Biochemist: A lysine stands out on a helix near the target's N-terminus, offering a positive charge on a long aliphatic stem. It belongs to a DED domain-containing protein from Didymodactylos carnosus, and our binder is an antibody Fv.

The target sequence is: MANINFKLRALLLDIENQLSDSNITDLCFLLGDDVPRRVLDACKKDQSMREVWETLFSCRKITPDNVTYLIERFEQINRMDLAARLRQFCHIPFSSTVSTVPTRTPSSPARATTTNELFYQRNPPNSS

The starting Fv is: VH: EVQLVESGGGLVKPGGSLRLSCAASGYTFTDHAVHWVRQAPGKGLEWIGYIFPELSIAHYNEKFKTRFTISVDKAKNSAYLQMNSLRAEDTAVYYCTRTYNYDMSLDYWGQGTLVTVSS VL: DIQMTQSPSSLSASVGDRVTITCRASEDVYAWLAWYQQKPGKVPKLLIYDTDTLQTGVPSRFSGTGSGTDYTLTISSLQPEDVATYFCQQSFTSTSTFGQGTKLEIK

Folding the sequences together gives this model.
Amino acid sequence: MANINFKLRALLLDIENQLSDSNITDLCFLLGDDVPRRVLDACKKDQSMREVWETLFSCRKITPDNVTYLIERFEQINRMDLAARLRQFCHIPFSSTVSTVPTRTPSSPARATTTNELFYQRNPPNSS
Amino acid sequence: EVQLVESGGGLVKPGGSLRLSCAASGYTFTDHAVHWVRQAPGKGLEWIGYIFPELSIAHYNEKFKTRFTISVDKAKNSAYLQMNSLRAEDTAVYYCTRTYNYDMSLDYWGQGTLVTVSS
Amino acid sequence: DIQMTQSPSSLSASVGDRVTITCRASEDVYAWLAWYQQKPGKVPKLLIYDTDTLQTGVPSRFSGTGSGTDYTLTISSLQPEDVATYFCQQSFTSTSTFGQGTKLEIK
């Protein structure tokens, strides 16, 4: 049985295949405070988000319980369709208050975005 | 009680157009993607596409992308399948169904509406 | 698009038999695989999602397994009411696809 962490990684693979070169460039701009410049430069050169995803997992900007960080960034680049896949993954309805969070605040290395308390799915994918 | 009810099927000549409707009830319509799936008589299931009701953006099986359009009316809790340039091979029962959870499996199906394309 | 191929296309078995239906994907679907049952004259019904998780109300004689490109639906002891066509579906990509179906009959 695939666990929820594996499922999120698989979803990100499918999402990555749907990103244009300009989407990747714009995402890298929005991620500037949270992903080391070296990783973002490699991402743009290689047109691959894999190391970016790993960085966001490692610093806990994304978890199976909380993908609002990515939802906001996909909405910012006008990929509402991809944001909707992530909302569905975490069972976050469009009516919920996922705020548009600036990608950068100059004074804070910890990007603790206030998470909407209703974004979390109460029924993990392997519940009946 | 979750319900999905298709309507709008019928007999149409080749080259014609038809609009199918899917009325949803018993759940928060905007929380779940709506899919269209068809089944020709005696044949298997064929996925057409889906739409998130909050969005005007649908995803399609490439086979149908140029002739079929999926849309929603959130005020009526309804989804639609516009079918143009119909051919004999489009004869099928058309189902609307919804995504179960994040994994895009399909837990509630309508009873279907029959579309017959014949000269 | 990911091609989903089921084997066999049809089979006959006796009540009490163990029945196995296989679904093969043209590329990895990362366990995002569902099974559906369609009894004659009825609409499809979700049996299993996430490869091996039974939908509520599905008898425990049904089970699923698999990974990568190869997935299996098993009925441990066939019952008369299991006469149906069975479909697998990958839901990994946004362009979901079904297998062609496996028709199961009782001898």

How do they meet?

Structural biologist: Every structure and effect here is a prediction, with no binding measurements behind it. Numbering is sequential along each chain; HC and LC mark the antibody's heavy and light chains, and unmarked residues are the target's. That lysine, K7, forms a salt bridge with LC D50 and lies against LC W32 and HC Y102. CDR-H2 covers a second helical patch, from M80 to Q88.

Biochemist: What does HC D31S/LC Y49I/LC T93V do?

Structural biologist: Predicted binding is much weaker. HC D31 in CDR-H1 originally rests on P93, while framework residue LC Y49 grazes N126 and S127, and LC T93 in CDR-L3 grazes D14. The variant cannot be placed reliably, and those modest contacts do not explain so large a loss. The start remains the incumbent, our best design so far.

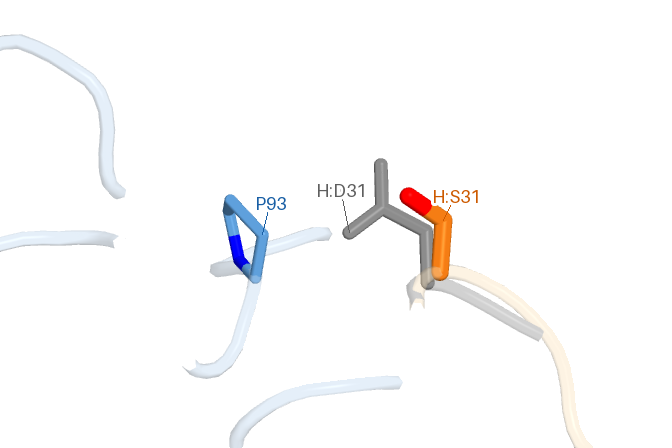
HC D31S near P93, with the variant laid onto the earlier pose, the old side chain gray, the new one orange and the target blue. Each close-up shows one of several predicted models, with close polar atoms joined by dashes; only those that persist from model to model count as bonds in the text.

Biochemist: And HC I57S/HC Y102F/LC D50L?

Structural biologist: Predicted affinity decreases sharply, and no dependable pose emerges. In the incumbent, HC I57 in CDR-H2 skims D81, and HC Y102 in CDR-H3 contacts I4, K7, F89 and P125. Leucine cannot reproduce the salt bridge from LC D50 in CDR-L2 to K7, which makes it a plausible culprit, though this step does not isolate it.

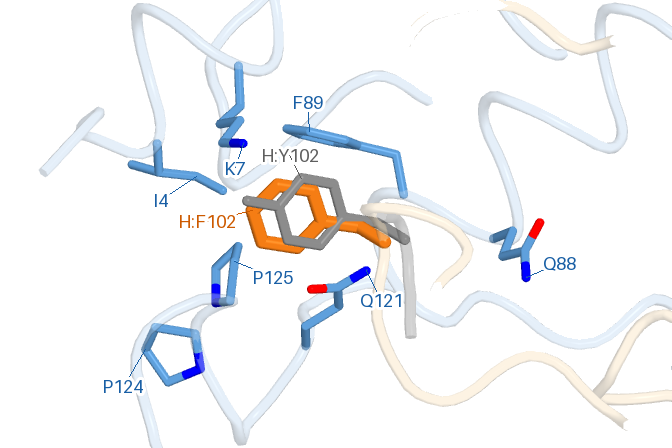
HC Y102F laid onto the earlier pose, near I4, K7, F89 and P125.

Biochemist: What about HC L55F/HC I57L/HC T99V?

Structural biologist: The combination is predicted to be harmless, with no clear gain, so it is not kept. In CDR-H2, HC F55 covers M80 and F94 as leucine does, and HC L57 settles against M80 and D81. HC V99 in CDR-H3 keeps threonine's contact with Q88. HC M104 gains contact with Q88, and LC F92 and LC S94 gain hydrogen bonds to R85, yet these bring no net benefit.

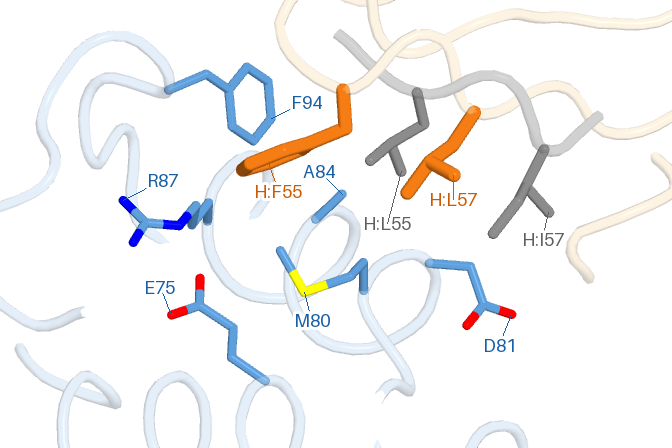
HC L55F/HC I57L with M80, D81, A84 and F94.

Biochemist: How does LC W32N fare, alone in CDR-L1?

Structural biologist: It is predicted to be very harmful. The tryptophan lies against K7 and L11, and with asparagine the complex has no trustworthy arrangement. I infer that a short polar amide cannot supply the nonpolar cover that the lysine stem and its neighbours need.

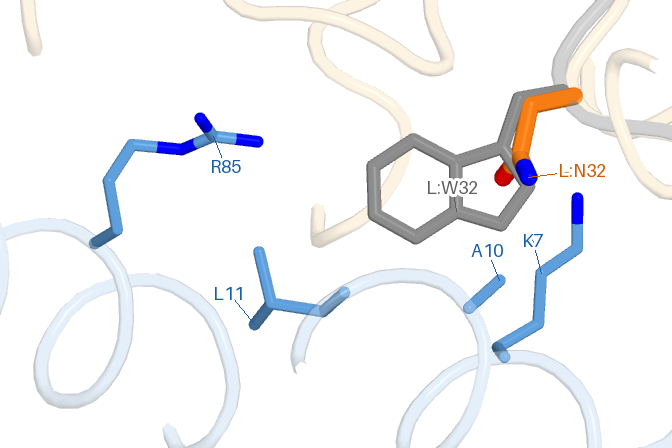
LC W32N laid onto the earlier pose, near K7, A10, L11 and R85.

Biochemist: Next is HC Y50N/HC F52K/LC F92L.

Structural biologist: Predicted binding is far weaker, with the Fv's placement uncertain. In the incumbent's CDR-H2, HC Y50 brushes R85, and HC F52 lies across A84, R85 and Q88. LC F92 in CDR-L3 covers A10 and D14. All these rings disappear, and lysine may bring a positive charge close to R85, but the effects cannot be separated.

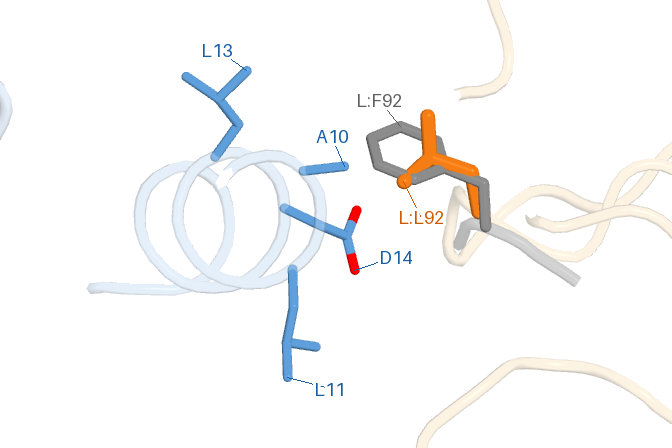
LC F92L beside A10, L11, L13 and D14.

Biochemist: What happens with HC P53T/HC L55E/HC Y102G?

Structural biologist: Predicted affinity increases, and this becomes the incumbent. HC position 55 trades leucine's contacts with M80 and F94 for a glutamate that rests on A84 and forms a salt bridge with R87. Glycine at HC 102 only skims K7, Q88, F89 and I92, while HC position 53 has no steady contact before or after.

The Fv shifts: HC D103 gains a salt bridge to K7, HC E54 meets R87 and HC I57 meets M80, although LC A31 loses its backbone hydrogen bond to K7. Removing the tyrosine may make room for better charge pairing, but no single replacement can take the credit.

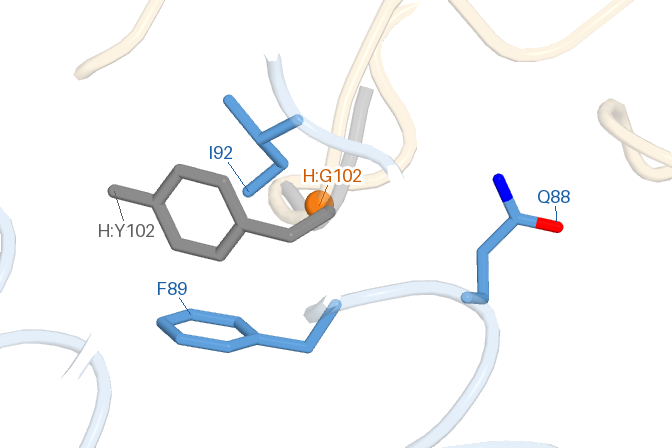
HC Y102G near Q88, F89 and I92, with the old binder laid onto the new pose.

Biochemist: From there, what does HC S56I/HC I57F/LC Y30N give?

Structural biologist: Weaker predicted binding. HC position 56 has no persistent contact either way. HC F57 keeps D81 but loses M80, and LC N30 in CDR-L1 keeps F6 and A10 but loses L13. The pose moves, and the hydrogen bond from LC S94 to R85 goes. Reduced hydrophobic cover on both helical patches is a possible cause.

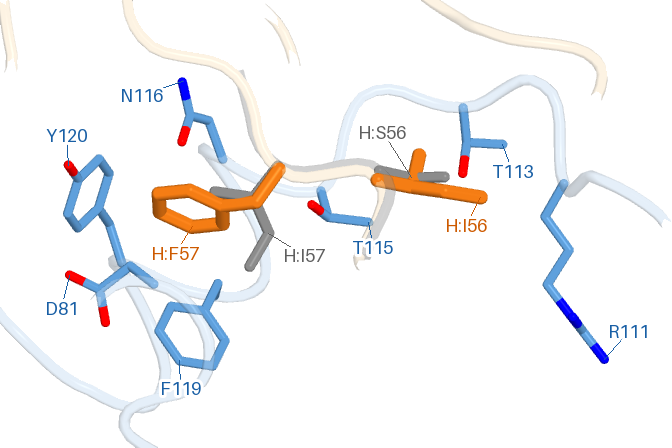
HC S56I/HC I57F near D81, F119 and Y120, with the old binder laid onto the new pose.

Biochemist: And HC T99G, in CDR-H3?

Structural biologist: That is predicted to be harmful. Threonine only grazes Q88 here, and glycine makes no lasting contact. In the shifted pose, HC G102 gains a backbone hydrogen bond with Q88, but HC E54 leaves R87 and LC S94 loses its bond to R85. A side chain here may help hold the loop's shape.

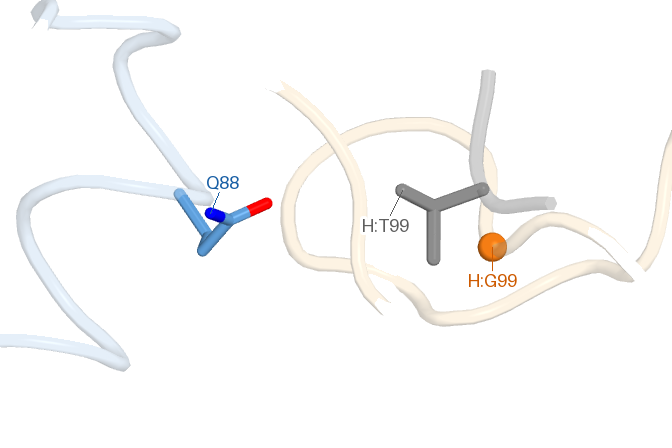
HC T99G beside Q88.

Biochemist: What about HC E55W?

Structural biologist: Predicted affinity decreases steeply, leaving no convincing pose. Glutamate contacts A84 and pairs with R87, whereas tryptophan is bulky and uncharged. Leucine and phenylalanine are tolerated in the starting background, so hydrophobicity alone is an unlikely explanation. The incumbent's arrangement probably depends on the salt bridge, lacks room for an indole, or both.

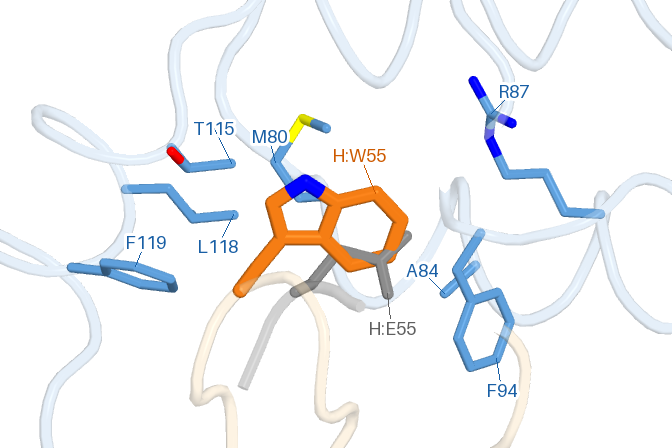
HC E55W with M80, A84, R87 and F94.

Biochemist: How does LC Y30A turn out?

Structural biologist: Predicted binding is weaker. Tyrosine spans F6, A10 and L13, while alanine reaches only F6. The pose shifts, and the bond from LC S94 to R85 is lost again. Like the earlier variant carrying asparagine here, this suggests that the hydrophobic helix face favors a broad side chain.

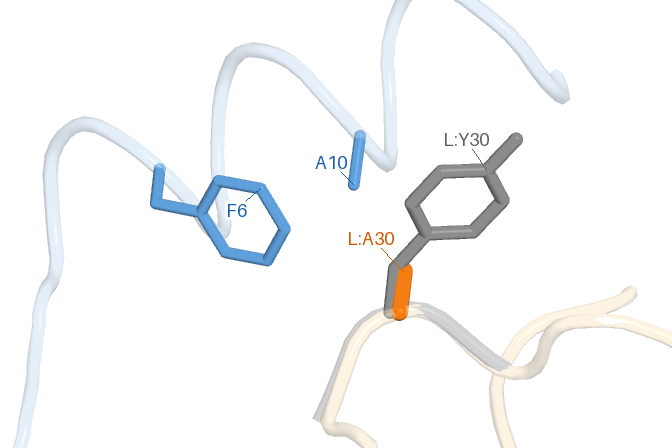
LC Y30A near F6 and A10, with the old binder laid onto the new pose.

Biochemist: And next door, LC A31K?

Structural biologist: Predicted affinity is essentially unchanged, so the incumbent stays. Alanine touches A2, and lysine leans on F6 instead. The Fv moves, losing both HC E54's contact with R87 and LC S94's bond to R85. Those losses alone therefore seem insufficient to explain the setbacks in other steps.

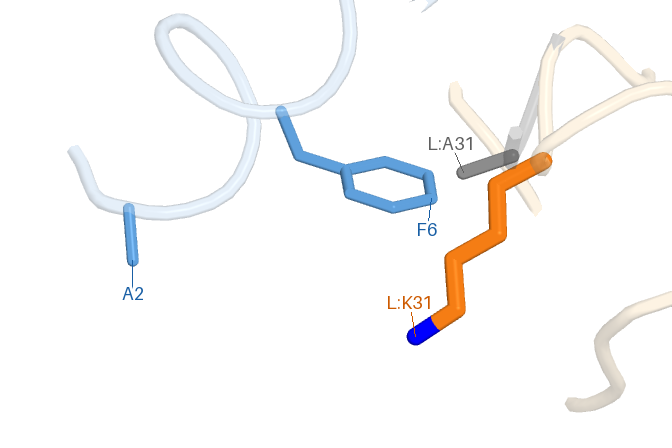
LC A31K beside A2 and F6.

Biochemist: What does LC W32M do?

Structural biologist: It is predicted to be helpful and is carried forward. Tryptophan at this stage contacts K7 and F89; methionine, in an adjusted pose, contacts K7 and A10. Its flexible, nonpolar chain may fit along the helix better than a rigid ring. Taken with the asparagine result, this suggests that hydrophobic reach matters here more than aromaticity.

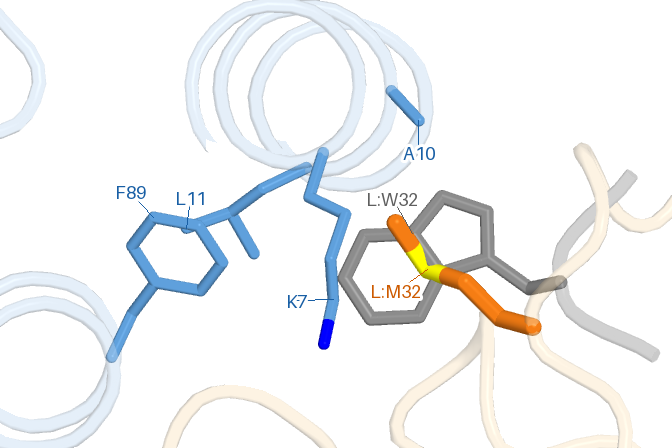
LC W32M with K7, A10, L11 and F89.

Biochemist: How about HC T30S, in CDR-H1?

Structural biologist: Predicted binding is about the same, and the replacement is not adopted. Threonine has no stable contact, and serine merely brushes Q88 as the pose shifts. The missing methyl group appears to matter little.

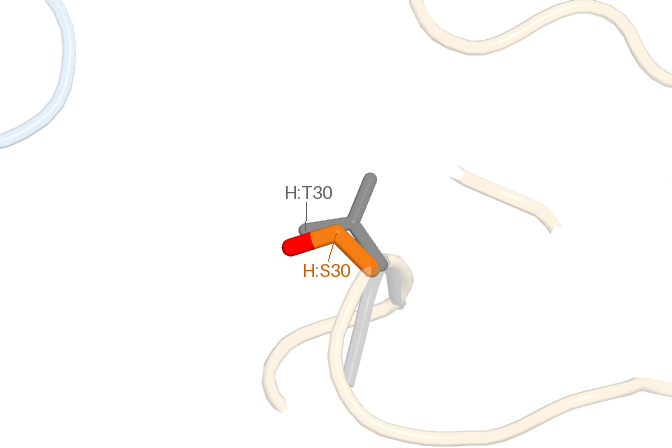
HC T30S, with the old binder laid onto the new pose and no target residue close enough to be drawn.

Biochemist: What comes of HC F52Y/HC G102Y/LC S94G?

Structural biologist: A large decrease in predicted affinity. HC Y52 keeps A84 and reaches D81, but gives up phenylalanine's contacts with R85 and Q88. Where glycine skims K7 and F89, HC Y102 presses on L11, Q88 and F89 and makes a backbone hydrogen bond to R85. LC G94 swaps serine's faint contacts with D14, Q18 and R85 for a backbone bond to D14.

The shifted light chain also gains contacts with L11, L13 and D14. However, HC E55 loses A84 and its salt bridge with R87, and HC A33 loses its backbone bond to Q88. The new contacts apparently cannot repay that disruption, whichever replacement causes it.

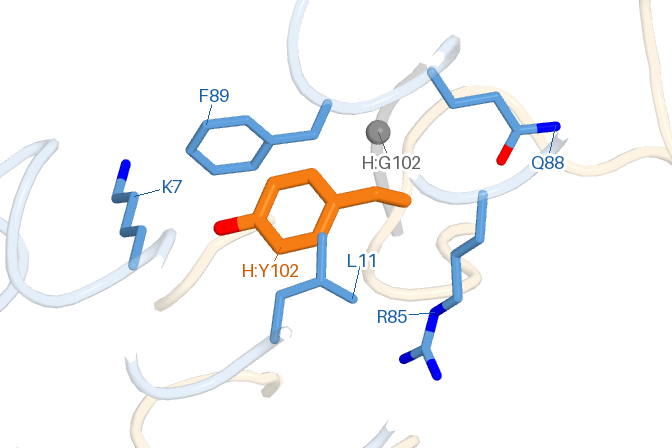
HC G102Y near K7, L11, R85, Q88 and F89, with the old binder laid onto the new pose.

Biochemist: And HC A33Q/HC F52D/LC M32Q?

Structural biologist: Together they are predicted to be severely harmful, and no reliable complex forms in the model. The incumbent has HC A33 of CDR-H1 bonded through its backbone to Q88, HC F52 over A84, R85 and Q88, and LC M32 against K7 and A10. All become polar, which may spoil the fit on both patches, though their shares are unknown.

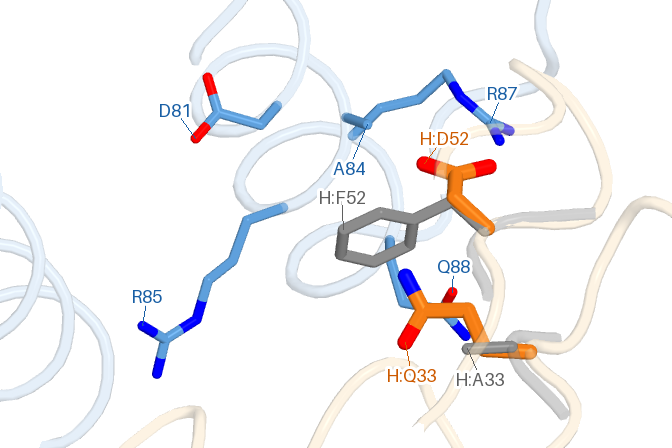
HC A33Q/HC F52D laid onto the earlier pose, near A84, R85, R87 and Q88.

Biochemist: What does HC T99R give?

Structural biologist: Predicted binding is stronger, making this the incumbent. Threonine now rests against Q88, yet arginine hardly reaches it; the pose shifts and HC N101 takes up contact with Q88. Arginine's own contacts do not explain the gain. An indirect effect on CDR-H3 would also fit the loss with glycine and the tolerance of the variant carrying valine.

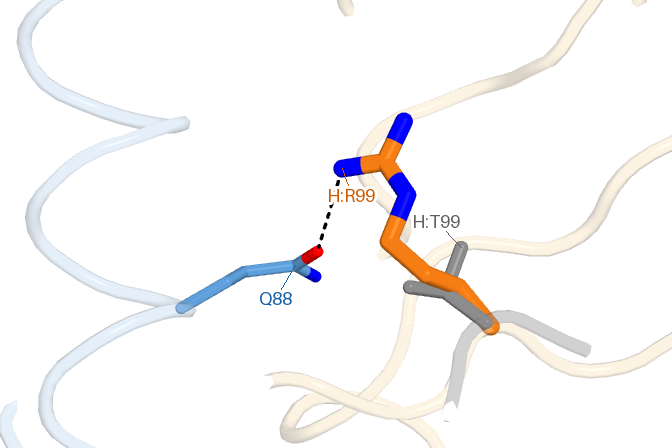
HC T99R beside Q88, with the old binder laid onto the new pose.

Biochemist: Which design is best overall?

Structural biologist: That one, carrying HC P53T/HC L55E/HC T99R/HC Y102G/LC W32M. Its predicted binding is much stronger than the start's, although the modelled interface is only moderately certain.

Its sequence is: VH: EVQLVESGGGLVKPGGSLRLSCAASGYTFTDHAVHWVRQAPGKGLEWIGYIFTEESIAHYNEKFKTRFTISVDKAKNSAYLQMNSLRAEDTAVYYCTRRYNGDMSLDYWGQGTLVTVSS VL: DIQMTQSPSSLSASVGDRVTITCRASEDVYAMLAWYQQKPGKVPKLLIYDTDTLQTGVPSRFSGTGSGTDYTLTISSLQPEDVATYFCQQSFTSTSTFGQGTKLEIK

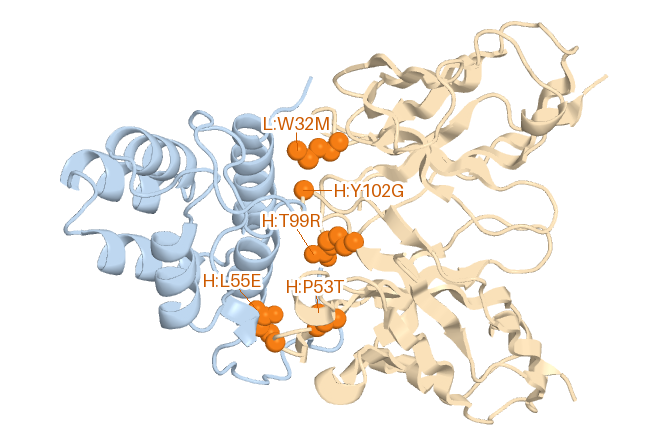
The whole final complex, with the target pale blue, the binder pale orange and side chains that differ from the start as orange spheres.

Biochemist: So what does this target want from a binder?

Structural biologist: The predictions favor acidic partners for its basic residues: LC D50 and HC D103 for K7, and HC E55 for R87. They favor nonpolar cover along the N-terminal helix, with a broad ring at LC 30 over F6 and L13, methionine at LC 32 against K7 and A10, and LC F92 over A10, L13 and D14. On the other patch, the best design keeps HC F52 across A84, R85 and Q88, and HC I57 on M80 and D81. In CDR-H3, arginine is favored at HC 99, and glycine at HC 102 has support only from combined replacements.

The single replacements warn against a short polar residue at LC 32, alanine at LC 30, glycine at HC 99 and tryptophan at HC 55. Combined steps also caution against putting a charge at HC 52, or adding contacts at the cost of the salt bridge to R87.